Client: The target is a bacterial MoaD/ThiS family protein, with this sequence: MNIAVEIAFSFKQKMDESYRNLDLPSDATVLEGLHLLADRFPVFRERVFDDTGSIRRNINALINGSNVQFREGLNTVLHAGDRLTVLPPVGGG

The binder is a nanobody that starts as: QVQLVESGGGLVQVGGSLRLSCVVSGSTLDGYPMGWYRQAPGKRREMVADIFSGGGTNYAGSVKGRFTISRDNAKKTSYLQMNNVKPEDTGVYYCRLATTRTYWGQGTQVTVSS

Computed backbone of the complex, before any changes:
Amino acid sequence: MNIAVEIAFSFKQKMDESYRNLDLPSDATVLEGLHLLADRFPVFRERVFDDTGSIRRNINALINGSNVQFREGLNTVLHAGDRLTVLPPVGGG
Amino acid sequence: QVQLVESGGGLVQVGGSLRLSCVVSGSTLDGYPMGWYRQAPGKRREMVADIFSGGGTNYAGSVKGRFTISRDNAKKTSYLQMNNVKPEDTGVYYCRLATTRTYWGQGTQVTVSS
Repeated sequence: MNIAVEIAFSFKQKMDESYRNLDLPSDATVLEGLHLLADRFPVFRERVFDDTGSIRRNINALINGSNVQFREGLNTVLHAGDRLTVLPPVGGG
Repeated sequence: QVQLVESGGGLVQVGGSLRLSCVVSGSTLDGYPMGWYRQAPGKRREMVADIFSGGGTNYAGSVKGRFTISRDNAKKTSYLQMNNVKPEDTGVYYCRLATTRTYWGQGTQVTVSS
């Protein structure tokens, strides 16, 4: 299934447009989407995951504008045509 | 405590087959992707295969058609079936479990000899 990806923070000019369309297996979760992005794009990994390999606590994810914290969190299932938005923490931490 | 233990590595002749296993303790596998990575001396660790919680798979181009990843959530185990192995497949193979954090096993050595 194909997911539209929107990343609302800047990277060191490296990520081309390929991140904007993520092809995931059916029933993949937001968590699985984040790991696939991090596996393909090292700059994304550095911004989203800390040096212990954990997702940074201040990273937000939206599905079609709705924050996943009000659903199943990072275990929320994605569907074809969804837009996944990855947001940075406010204030840069 | 989450622990990943790989087994099944060893010496294998070119063209041969080997099956790696990774047993997870301290976590369920439900909802989490697993993977196999490898590292040759002096090289970066590279992805070999991923398997998603729903069963979807992804492979490095160099192993497509030769390697098969699978999982058994009830046994908390991931498998990597390595067929038609080549010298470039030599390296330490690491199991990966990706929750909100990434966990790695200790690695199992695979050596392909002619």

Where is the site?

Consultant: It spans a helical surface carrying the target's Leu31, Glu32, His35 and Asp39, along with a strand residue, Leu24, and nearby loops. Every effect on binding described here, like every structure, is computed rather than measured. Numbering runs sequentially along each chain, without an antibody scheme.

Client: The first step changes binder arginine 96 to asparagine and arginine 101 to leucine, both in CDR3. What happens?

Consultant: The starting design is the incumbent, meaning the best so far, but it has no reliable placement on the target, so neither arginine has assignable contacts. The pair is predicted to be deleterious, and the variant is also unplaced.

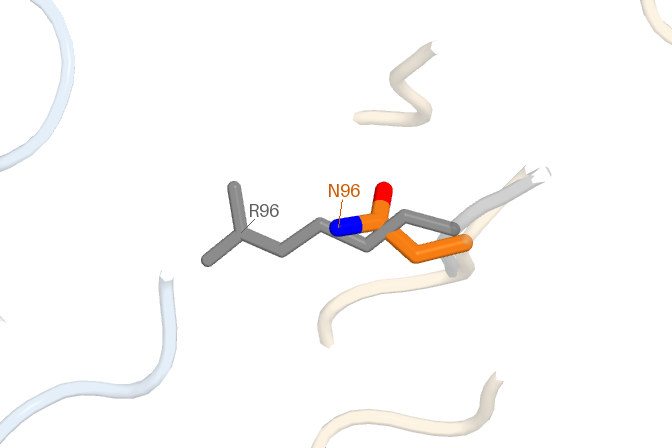
Arginine 96 to asparagine, with the old binder overlaid on the new pose: old side chains are gray, new ones orange and target residues blue, though none is near enough here. Only one of the repeated predictions is pictured each time, with dashes for its possible hydrogen bonds; the discussion ignores those that don't recur across predictions.

Client: What about serine 53 to arginine in CDR2, with threonine 100 to serine in CDR3?

Consultant: Neither old residue has known partners. Predicted affinity decreases, and no dependable binding mode emerges to explain why.

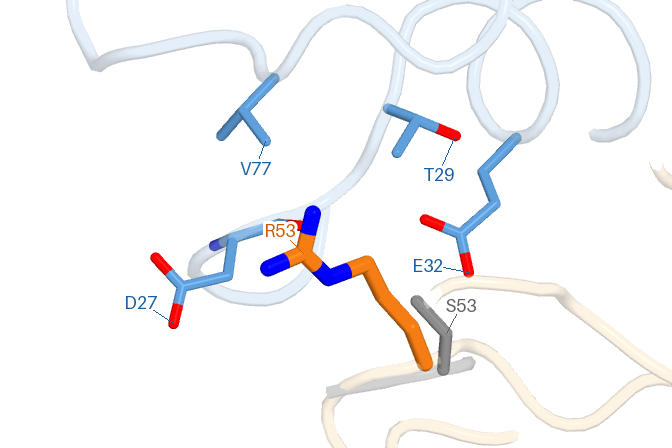
Serine 53 to arginine, with target Asp27, Thr29, Glu32 and Val77.

Client: And arginine 96 to asparagine with threonine 102 to leucine?

Consultant: Contacts for these CDR3 residues are likewise undefined. The step is computed to be unfavorable, with the pose still uncertain. Both variants lacking Arg96 fare worse, but neither isolates it.

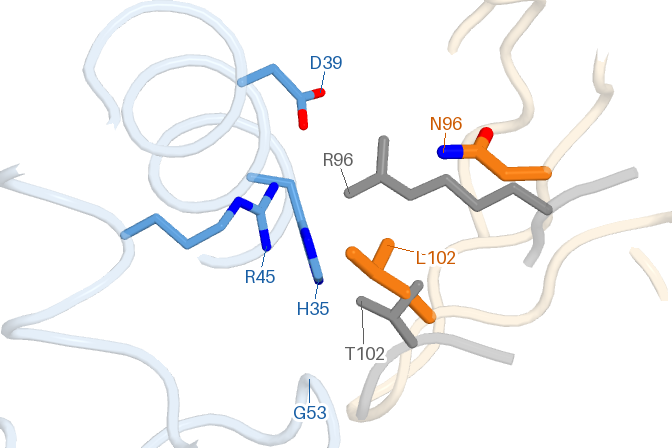
Threonine 102 to leucine and arginine 96 to asparagine, with target His35, Asp39, Arg45 and Gly53.

Client: How about phenylalanine 52 to glutamate in CDR2 and alanine 98 to lysine in CDR3?

Consultant: Two nonpolar residues with unknown partners become charged. This is predicted to be deleterious, and there is no trustworthy structure to supply a reason.

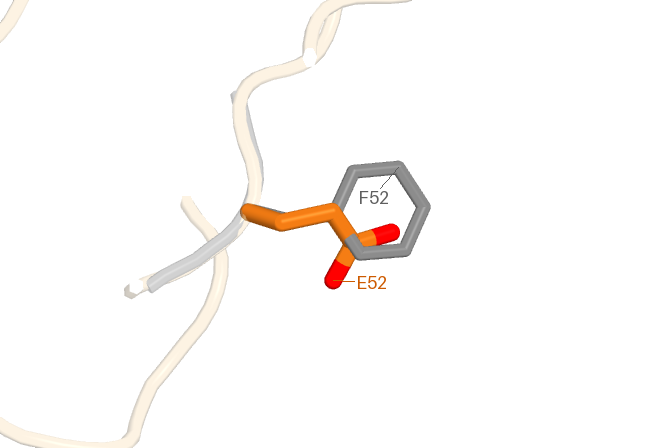
Phenylalanine 52 to glutamate, with the old binder overlaid on the new pose and no target residue in range.

Client: Serine 53 to valine, alone?

Consultant: A small hydroxyl side chain, its contacts unknown, becomes branched and nonpolar. Predicted affinity decreases, and the nanobody remains unplaced. The starting design is still the incumbent.

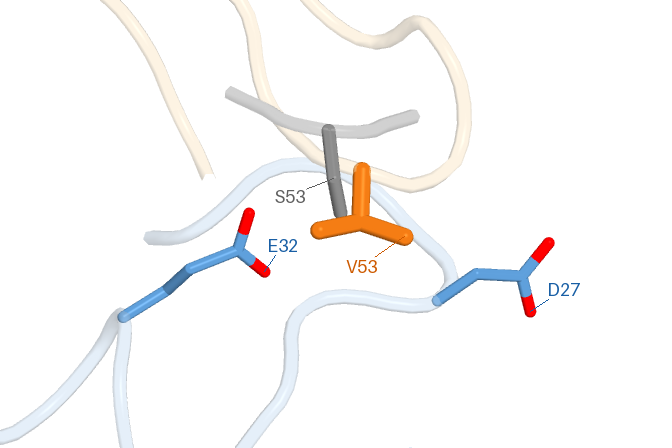
Serine 53 to valine, with target Asp27 and Glu32.

Client: Glycine 31 to lysine in CDR1, with alanine 98 to isoleucine?

Consultant: Both add bulk where no contacts are established. The combination is computed to be unfavorable, again without an interface firm enough to interpret.

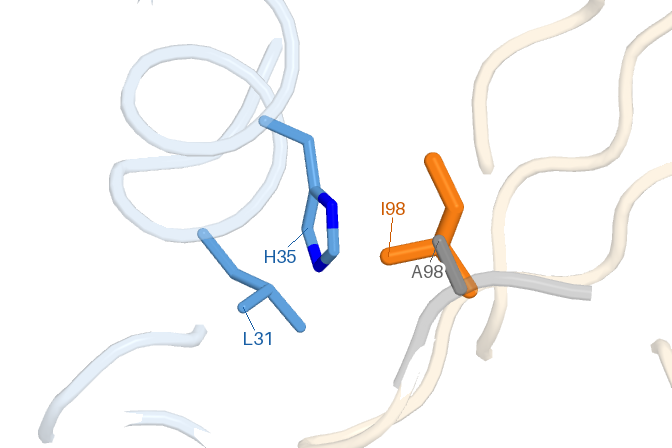
Alanine 98 to isoleucine, with target Leu31 and His35.

Client: What of proline 33 to leucine in CDR1, with serine 53 to arginine?

Consultant: Neither old residue has a defined partner. Predicted affinity increases greatly, and this becomes the incumbent, now with a credible pose. Binder Arg53 hydrogen-bonds to the backbone of target Asp27 and lies against Thr29 and Glu32, while its own backbone bonds to Glu32. Binder Leu33 only grazes target Glu32 and His35.

A positive side chain plausibly suits this acidic patch. Yet Arg53 also appears in the unfavorable variant with Ser100, so its effect may depend on context. Removing proline might let CDR1 adjust, but neither substitution earns sole credit.

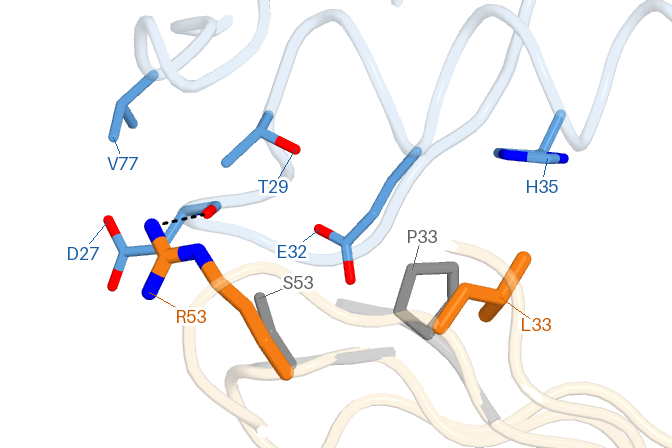
Serine 53 to arginine and proline 33 to leucine, with target Asp27, Thr29, Glu32 and His35.

Client: From there, phenylalanine 52 to leucine and threonine 99 to tryptophan?

Consultant: Binder Phe52 rests against target Leu24, Pro25 and Glu32, and the backbone of Thr99, in CDR3, hydrogen-bonds to target His35. The step is predicted to be strongly deleterious, and the pose becomes unreliable. Losing the flat ring, crowding by tryptophan, or both could be responsible.

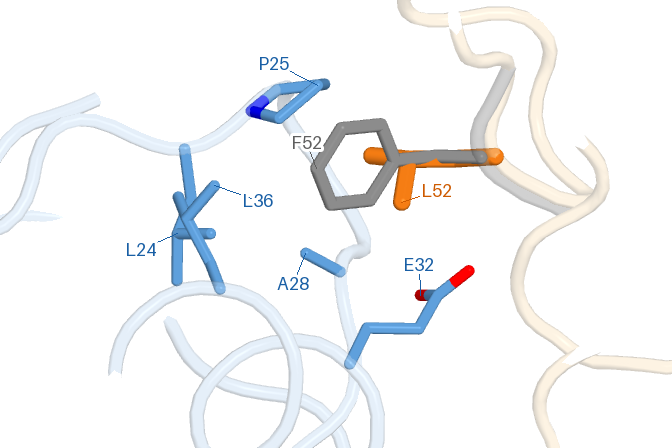
Phenylalanine 52 to leucine, overlaid on the earlier pose, with target Leu24, Pro25, Ala28, Glu32 and Leu36.

Client: Threonine 100 to isoleucine and arginine 101 to serine?

Consultant: Binder Thr100 shares a backbone hydrogen bond with target Ile55, while Arg101 leans on target Ser54. The pair is predicted to be beneficial, and both substitutions carry forward. Ile100 keeps the backbone bond and adds packing against Ile55, and Ser101 keeps the Ser54 contact and adds a hydrogen bond. The likely gain is better matching along this target loop, nonpolar to nonpolar and polar to polar, though the contributions are not separated.

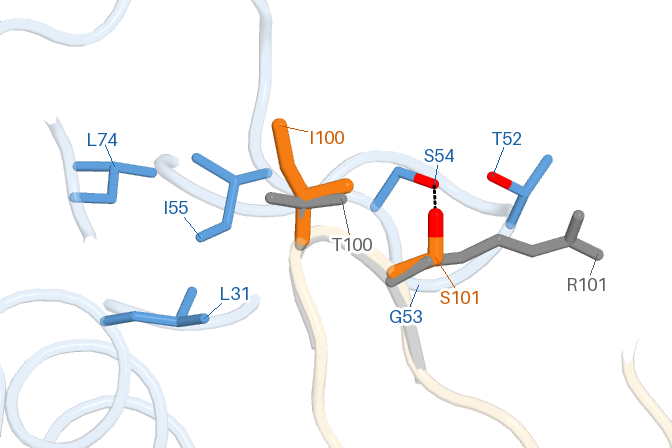
Threonine 100 to isoleucine and arginine 101 to serine, with target Leu31, Ser54, Ile55 and Leu74.

Client: What about leucine 33 to phenylalanine and isoleucine 100 to tryptophan?

Consultant: Leu33 brushes target Glu32 and His35, and Ile100 both bonds and packs with target Ile55. Predicted affinity decreases sharply. Phe33 contacts its two neighbors more fully, and binder Tyr37 gains a hydrogen bond to target Asp39. Trp100 keeps the backbone bond but packs against target Leu74 instead, while binder Tyr32 loses target Leu31. The larger rings may disturb a fit worth more than the contacts they add.

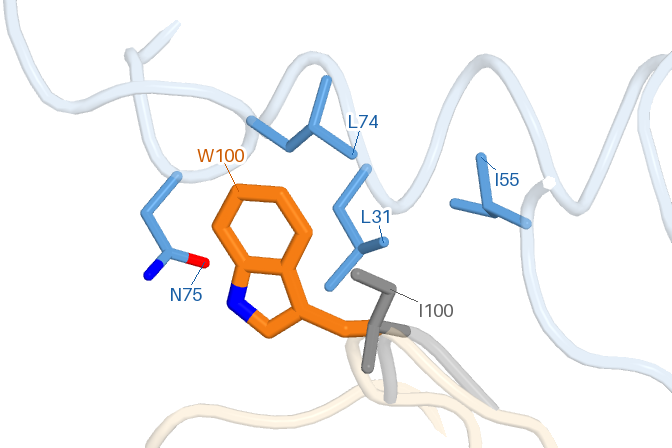
Isoleucine 100 to tryptophan, with target Leu31, Ile55, Leu74 and Asn75.

Client: And tyrosine 32 to tryptophan with phenylalanine 52 to asparagine?

Consultant: Tyr32, in CDR1, sits against target Leu31, and Phe52 covers target Leu24, Pro25 and Glu32. This is computed to be highly unfavorable, and no convincing placement survives. Asparagine probably substitutes poorly for a broad hydrophobic face. Every variant replacing Phe52 fares worse, although each carries a second substitution.

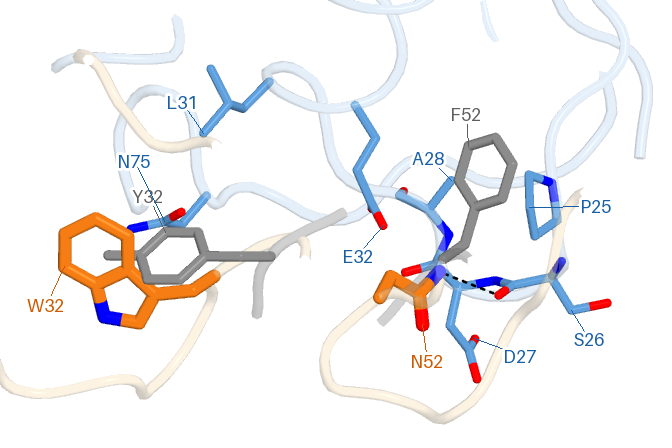
Phenylalanine 52 to asparagine and tyrosine 32 to tryptophan, with target Pro25, Asp27, Leu31 and Glu32.

Client: Alanine 98 to glycine and threonine 102 to proline?

Consultant: Ala98 touches target His35. Thr102 lies against target Gly53, bonding to its backbone through both main chain and side chain. The step is predicted to be severely deleterious, leaving the pose uncertain. Proline has neither an amide hydrogen nor a hydroxyl, and glycine removes a methyl group and loosens the loop, so either could undermine CDR3.

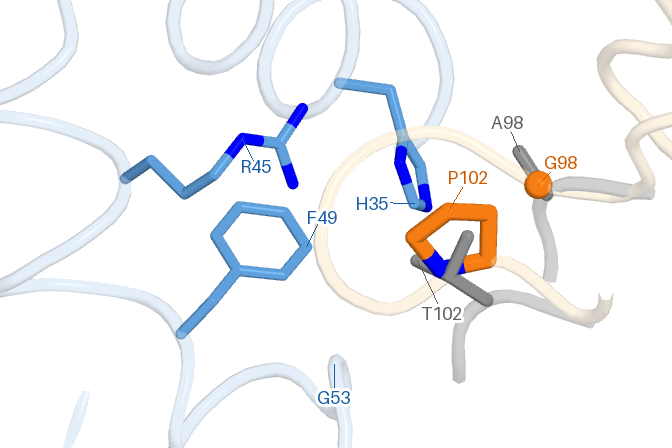
Threonine 102 to proline and alanine 98 to glycine, overlaid on the earlier pose, with target His35, Arg45, Phe49 and Gly53.

Client: Glycine 31 to lysine, by itself?

Consultant: Gly31 makes only glancing contact with target Thr29. Predicted affinity increases, and Lys31 joins the incumbent. It just reaches target Asn75, and binder Arg53 stops packing against Thr29, so the contacts do not explain the gain. Attraction to the acidic surface or a less flexible CDR1 is possible. The earlier unfavorable variant with Lys31 also carries Ile98 and has no settled pose.

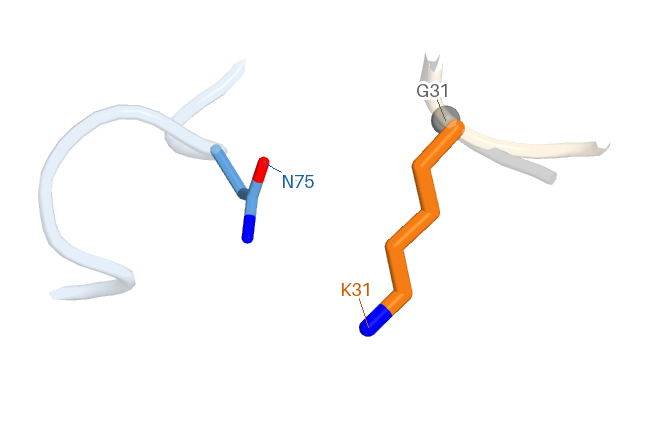
Glycine 31 to lysine, with target Asn75.

Client: Then lysine 31 to glutamate, with threonine 99 to serine?

Consultant: Lys31 skims target Asn75, and Thr99 has its backbone bond to target His35. The pair is computed to be strongly unfavorable. Glu31 finds no stable partner, while Ser99 keeps the bond. Binder Leu33 settles against His35, but Ile100 loses its packing with target Ile55. Charge repulsion could contribute, as could losing a branched residue that helps shape CDR3.

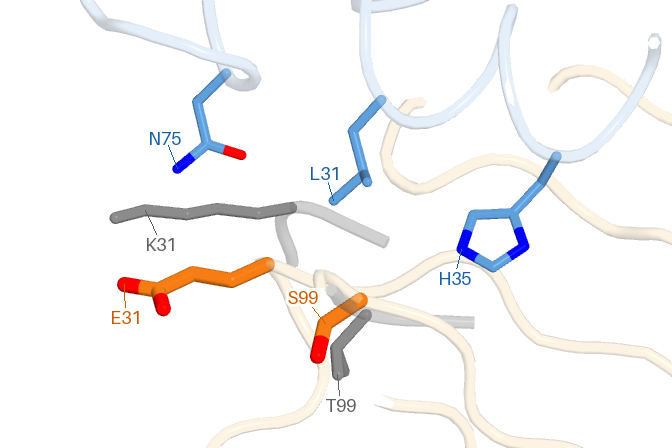
Threonine 99 to serine and lysine 31 to glutamate, with target Leu31, His35 and Asn75.

Client: Leucine 33 to histidine and threonine 99 to tyrosine?

Consultant: Leu33 lightly contacts target Glu32 and His35, the residue that Thr99 bonds to. Predicted affinity decreases steeply. His33 packs against both and hydrogen-bonds to Glu32, while Tyr99 trades the His35 bond for contact with target Asn75. Binder Met47, Phe52 and Arg53 also gain packing.

However, binder Arg96 loses its salt bridge to target Asp39, Ile100 its backbone bond to target Ile55, and Tyr32 its contact with target Leu31. These anchors seem to matter more than the additions.

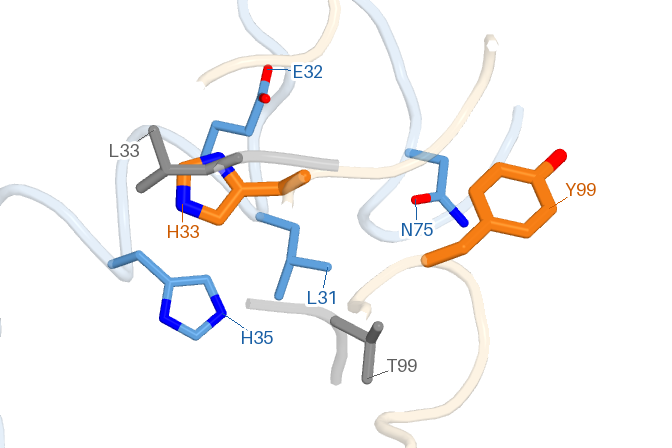
Leucine 33 to histidine and threonine 99 to tyrosine, with target Leu31, Glu32, His35 and Asn75.

Client: Glycine 56 to leucine in CDR2, with isoleucine 100 to methionine?

Consultant: Gly56 grazes target Pro25, and Ile100 nestles against target Ile55. This is predicted to be strongly deleterious. Leu56 presses against Pro25, and binder Arg53 regains target Thr29. Met100 keeps the backbone bond but, like tryptophan, shifts its packing to target Leu74. That repetition suggests Ile55 is the better partner, although losing glycine's backbone freedom may also cost something.

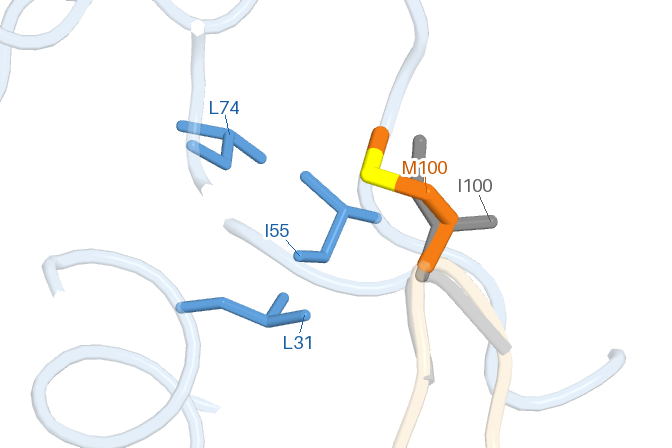
Isoleucine 100 to methionine, with target Leu31, Ile55 and Leu74.

Client: Which design comes out best?

Consultant: The incumbent carrying Lys31, Leu33, Arg53, Ile100 and Ser101. Its interface is confidently modelled, and it is predicted to be far more favorable than the start. Its sequence is: QVQLVESGGGLVQVGGSLRLSCVVSGSTLDKYLMGWYRQAPGKRREMVADIFRGGGTNYAGSVKGRFTISRDNAKKTSYLQMNNVKPEDTGVYYCRLATISTYWGQGTQVTVSS

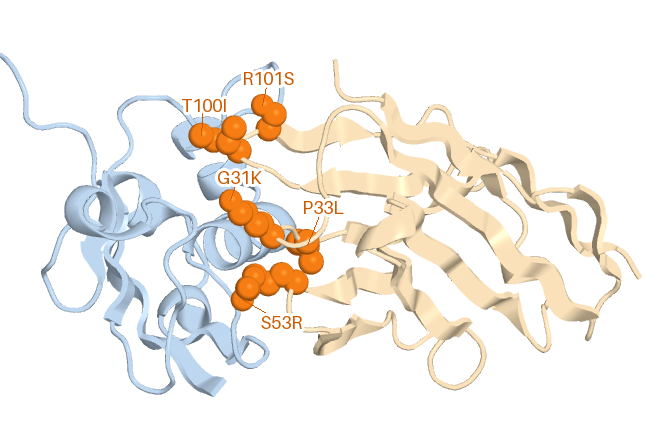
The whole complex, with the target pale blue, the binder pale orange and side chains differing from the start as orange spheres.

Client: So what does this target want from a binder?

Consultant: The predictions favor a CDR3 that pairs its backbone with target Gly53 and Ile55, using Thr102 and a branched, nonpolar Ile100, with a small polar Ser101 for target Ser54. Along the helix, they favor binder Tyr32 against Leu31, compact Ala98 and Thr99 at His35, and a positive Arg96 opposite Asp39, which also bonds to framework Tyr37. In CDR2, they favor an aromatic Phe52 over target Leu24 and Pro25, and Arg53 beside target Asp27 and Glu32, accompanied by Leu33 and Lys31 in CDR1.

They disfavor variants with rings at binder positions 33 or 99, longer side chains at 100, glutamate at 31, proline at 102, or no ring at 52, though all that evidence comes from paired substitutions. In these models, extra contacts do not compensate for displaced anchors.